The starting design was a 113-residue nanobody modelled against a bacterial GP-PDE domain-containing protein. Every structure and binding verdict here comes from computation, with no experiment behind it. Residues are numbered sequentially along each chain, without an antibody numbering scheme.

Target sequence: MPSDLWIARSGPKPLIIAHRGGAALAAENTVEALQAAACCGADAIETDIRLTKDGTFVCMHDDDLRRLCGNARAVSDVDLATLRHLLPATMTLREALAASGSLGVLLDIKLADPRQVGRILDEVAGAHAAGRTMLGLRSLELIAAARSAREDIAILAFLEEPDAARRARDAGADWFRLWQGDASPERSALVRRAGLHLAIMVGQPRSTPLPEYPPFPVGLIDREGLERLRPIGPEAILLDDPRLAAGCFGQGLPPGSDQQSMPA

Starting nanobody: EVQLVESGGGVVQPGGSLRLSCVASRITIATISMAWYRQTPGNQRDWLATILVDGLALYADSVKGRFTVSRDNAKNTVYLQMNSLRPEDTALYYCRDQRNRYWGQGTLVTVSS

The nanobody sat on a mostly helical patch. In CDR2, L52 lay against the target's R167, D170 and A171, V53 against D170, and L58 against L140 and E141. D54 and L56 both touched target R167, with D54 forming a salt bridge. From CDR1, S33 hydrogen-bonded to the backbone of target D170.

The framework took part too: W47 covered the target's A144, A145 and S148, and Y37 hydrogen-bonded to S148. In CDR3, R96 and R101 both made salt bridges to E151, on a target loop. Each mutant was built from and compared with the best design so far, called the reference.

With S33N and L58Q, recognition of the target was predicted to deteriorate sharply. The model could not place this mutant confidently, so its new contacts are unknown. Asparagine may have been too large to copy serine's hydrogen bond to target D170, and glutamine put a polar amide where leucine had met target L140. The starting design remained the reference.

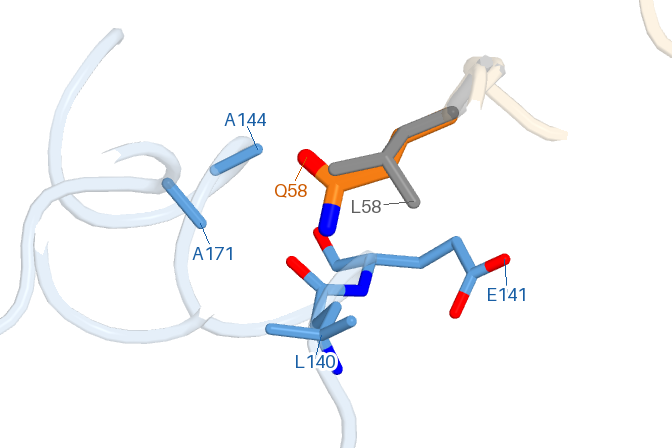
L58Q laid onto the earlier pose near target L140 and E141, with the old side chain gray, the new one orange and target residues blue. Dashes in these pictures mark polar contacts in a single prediction; the discussion ignores those that don't recur across predictions.

Honestly, the L58S/Y59W mutant looked like a big step backward in the prediction, and it had no reliable pose. Serine lacks the hydrocarbon that L58 had rested on the target's L140 and E141, while tryptophan added bulk where Y59 had only grazed E141. Either could have been responsible, and neither was kept.

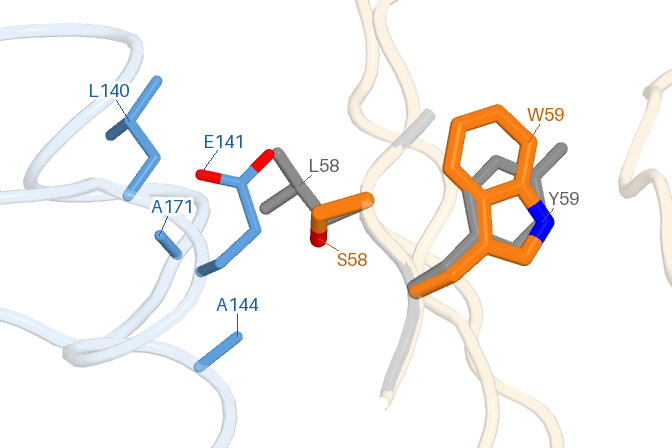
L58S and Y59W laid onto the earlier pose, with target L140, E141 and A144.

In this binder, L52Y and R101N greatly reduced predicted binding and left the pose uncertain. A tyrosine ring may not have fitted where leucine nestled against the target's R167, D170 and A171. Neutral asparagine also could not reproduce R101's salt bridge to target E151.

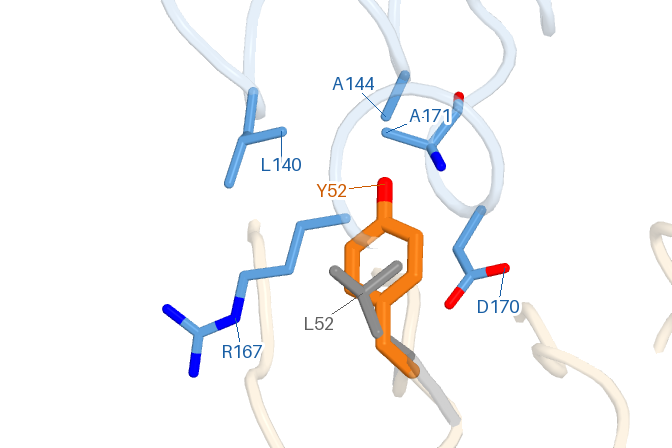
L52Y laid onto the earlier pose beside target R167, D170 and A171.

When L52S, L56F and Y59W were made together, modelled recognition fell steeply. Both leucines had leaned on target R167, whose side chain offers a nonpolar stem beneath its charged tip. Shrinking one and enlarging the other plausibly spoiled that fit, but with no dependable pose and position 59 also changed, the cause stayed open.

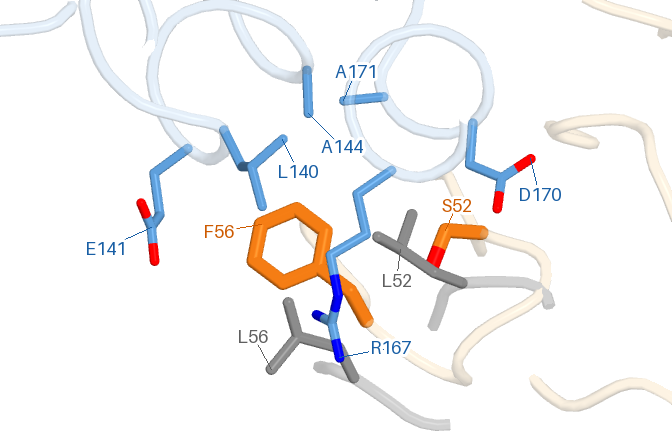
L52S and L56F, with target residues including R167, D170 and A171.

The S33A/R101G mutant looked like a step backward in the calculations. A33 still touched target D170 but had no hydroxyl to bond to its backbone. G101 lost both the packing and the salt bridge that arginine had made with target E151. Those missing polar links probably explained the decline, and the reference stood.

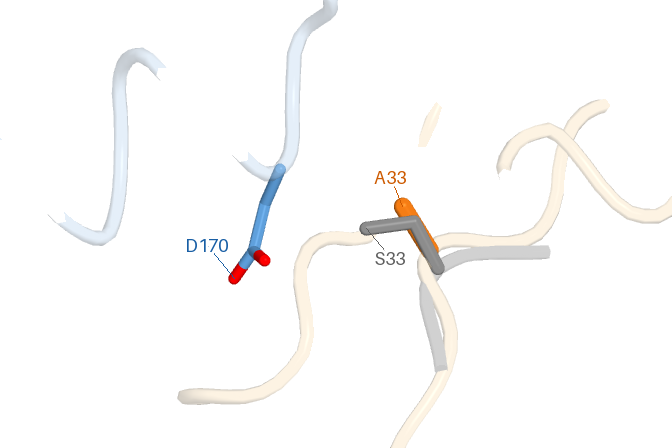
S33A beside target D170.

S33H with R101T cut predicted binding drastically, and no convincing pose emerged. Histidine is much bulkier than the serine that had bonded to target D170, and threonine is short and uncharged where arginine had reached target E151. Crowding, lost charge pairing or both may have mattered.

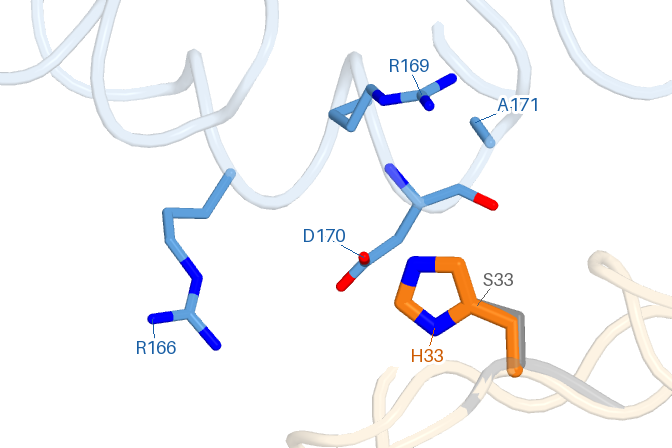
S33H laid onto the earlier pose among target R166, R169, D170 and A171.

With T28S and R101K, recognition was predicted to improve. Position 28 made no lasting target contact as either residue. K101 packed against target E151 and formed a salt bridge, as arginine had, consistent with a long, positive side chain suiting this spot. The unchanged contacts did not explain the gain, but this mutant became the reference.

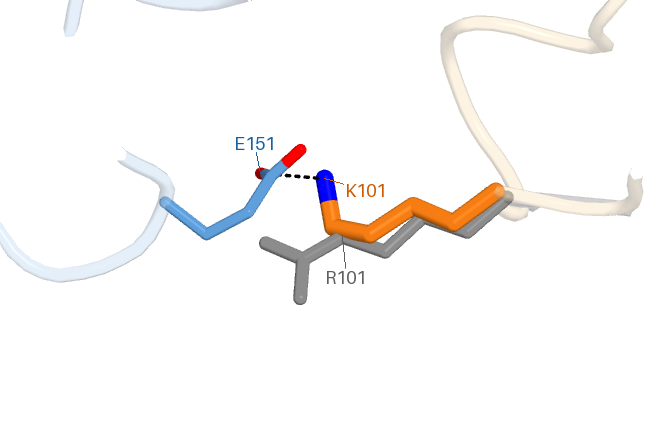
R101K beside target E151.

Frankly, the L58F/R96S mutant looked like a major setback in the model. F58 still lay on the target's L140 and E141, but S96 lost the salt bridge to E151, and the nanobody shifted. Its K64 gained a salt bridge to target E141, and its Q98 bonded to the backbones of A144 and A171. Meanwhile W47 lost its packing on target A144, and L52 and D54 lost theirs on R167. The new bonds apparently did not compensate, and both mutations were dropped.

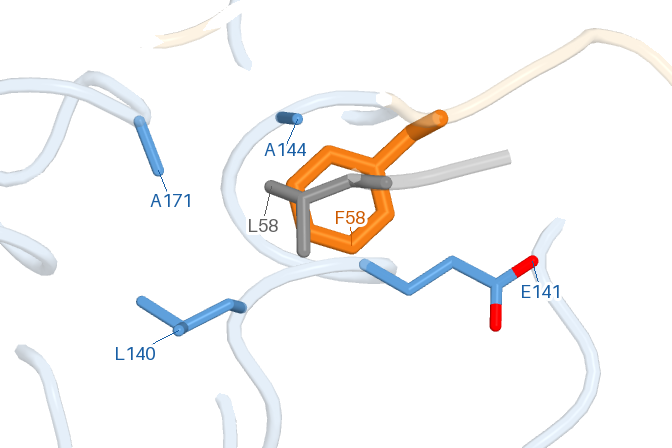
L58F with target L140, E141, A144 and A171.

In this nanobody, S33T and R99Y lowered predicted binding substantially. Threonine kept the hydrogen bond to the backbone of target D170, and position 99 had no stable contact before or after. Elsewhere, the binder's D54 stopped packing on target R167, which hardly accounts for so large a fall.

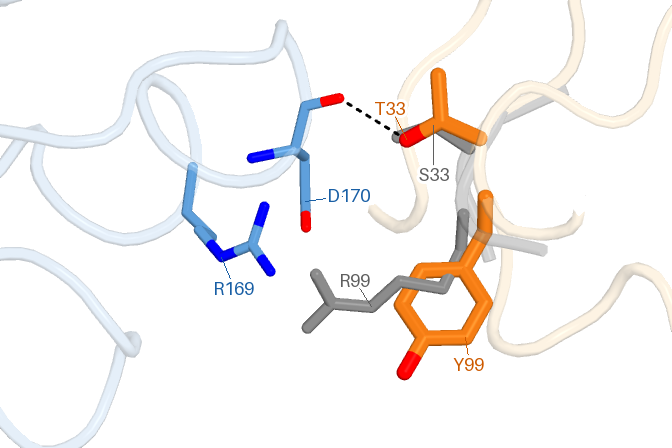
S33T and R99Y, with target R169 and D170.

Once V53T and Q98M were made, computed recognition improved. Valine had simply rested on target D170. Threonine, similar in shape but carrying a hydroxyl, kept that contact and added hydrogen bonds to D170, including one involving backbone. M98 only brushed target S148, as glutamine had, and the binder's L52 lost touch with target A171. The new bonds were the likeliest source of the gain, though T53 was never tried alone. Both mutations entered the reference.

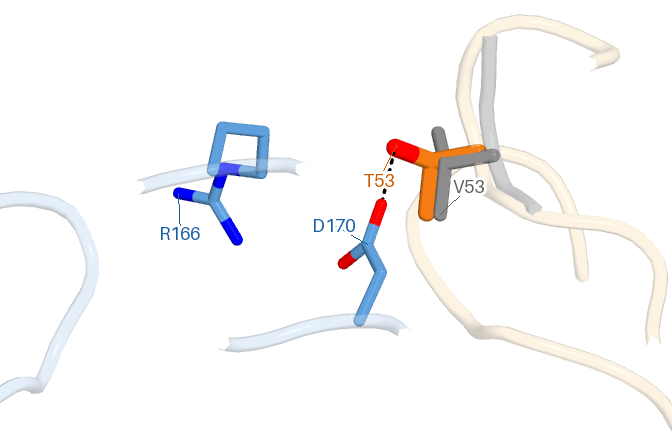
V53T with target R166 and D170.

The S28T/R96K mutant honestly looked like a wash in the prediction. Restoring threonine at 28 made no steady target contact, and K96 preserved the salt bridge to target E151, suggesting that either positive residue could serve there. The reference kept S28 and R96.

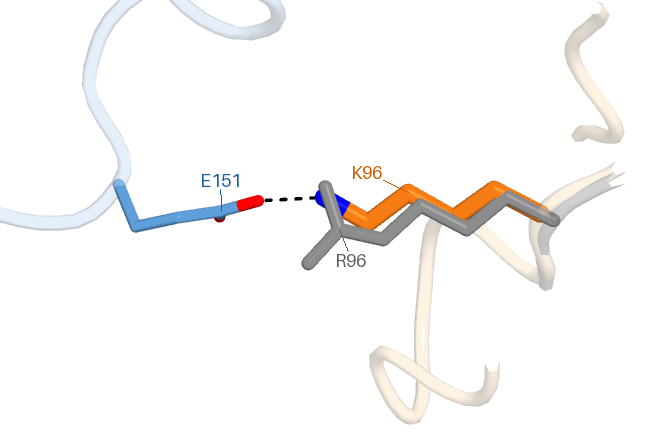
R96K beside target E151.

In this binder, A30S, T31D and R99K boosted predicted binding. T31 had made no persistent contact, whereas D31 formed a salt bridge with target R166. The binder's R99 had sat near that same arginine, positive beside positive, and K99 no longer did. Position 30 stayed out of contact. Trading a likely repulsion for an attraction offers a sensible explanation, although the shares cannot be separated. All three were carried forward.

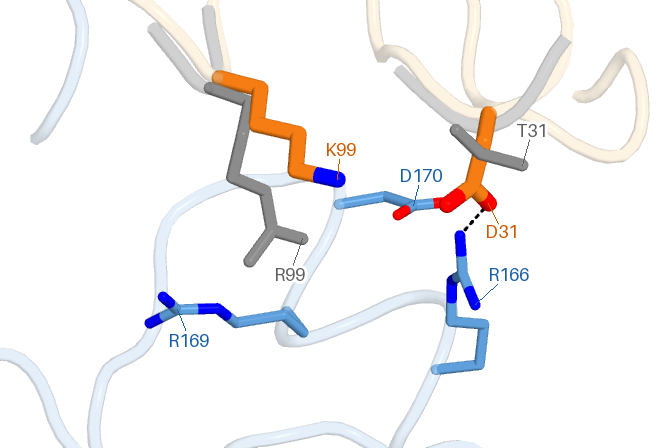
R99K and T31D with target R166, R169 and D170.

With T50L, L52Q and L58I, recognition was expected to deteriorate severely, and the model settled on no trustworthy pose. T50 had barely reached the target's A144 and S148, so leucine added bulk close to the interface. Glutamine made position 52 polar where it had touched R167, D170 and A171, while isoleucine moved the branch point of the side chain facing L140 and E141. Any of these could have upset the fit.

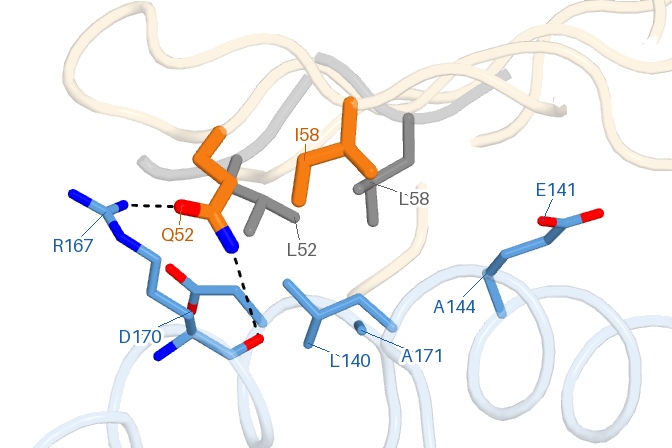
L52Q and L58I with target L140, E141, R167, D170 and A171.

The D31G/L52I/L56D mutant looked far worse in the calculations and could not be placed with confidence. Glycine removed the carboxylate that had paired with target R166, and isoleucine reshaped the contact with R167, D170 and A171. Aspartate at 56 might seem a natural partner for R167, but it replaced leucine's nonpolar contact and added a negative charge near the binder's own D54. None was kept.

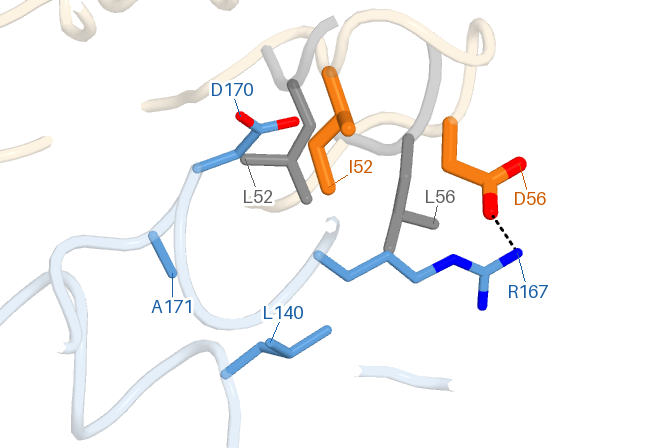
L52I and L56D with target L140, R167, D170 and A171.

Together, D31T and K101G reduced predicted binding. T31 gave up the salt bridge to target R166, and G101 lost the contact with target E151, where K101 had by then been packing without a steady salt bridge. Losing a contact at each end of the site probably caused the decline.

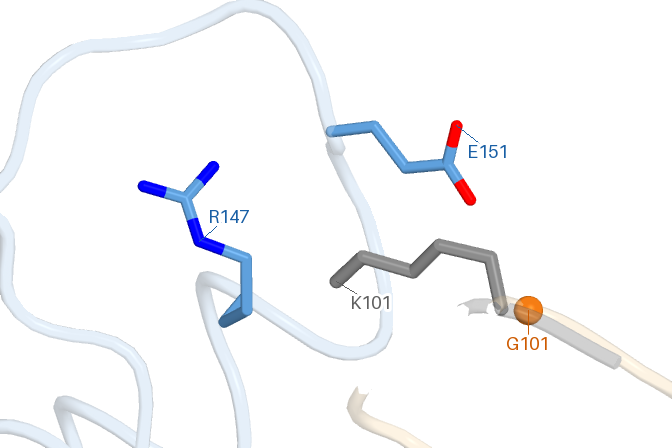
K101G with target R147 and E151.

The best design overall was therefore the reference carrying T28S, A30S, T31D, V53T, Q98M, R99K and R101K. It had a confidently modelled interface, with L52 again touching target A171, and was predicted to bind far better than the start.

Final nanobody: EVQLVESGGGVVQPGGSLRLSCVASRISISDISMAWYRQTPGNQRDWLATILTDGLALYADSVKGRFTVSRDNAKNTVYLQMNSLRPEDTALYYCRDMKNKYWGQGTLVTVSS

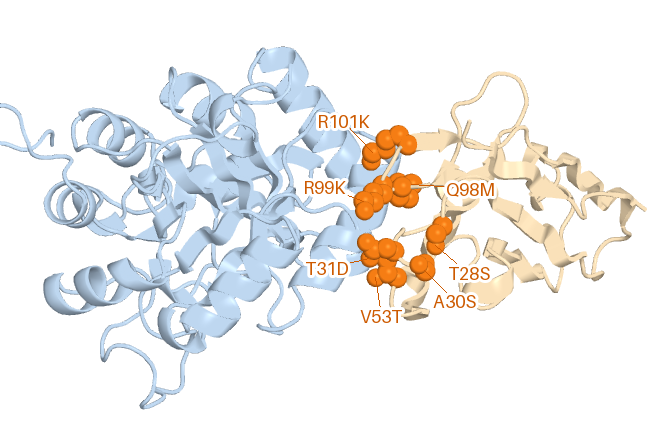
The final complex, target pale blue and binder pale orange, with side chains that differ from the start as orange spheres.

For this target, the predictions favor a preserved nonpolar center with matching polar groups around it. The best design kept leucines at 52 and 56 against target R167, and at 58 against L140 and E141. Its W47 covered the target's A144, A145 and S148, Y37 bonded to S148, and D54 paired with R167, though those three binder residues were never varied.

Around that center, the predictions favor serine at 33 and threonine at 53 for hydrogen bonds to target D170, aspartate at 31 for R166, arginine or lysine at 96 for E151, and a long, positive residue at 101, where the best design had lysine.

They argue against crowding target R166 with positive charge, putting short neutral residues opposite E151, and replacing S33 or the CDR2 leucines, even with close relatives. Because every mutant combined several mutations, these preferences are inferences from the overall pattern.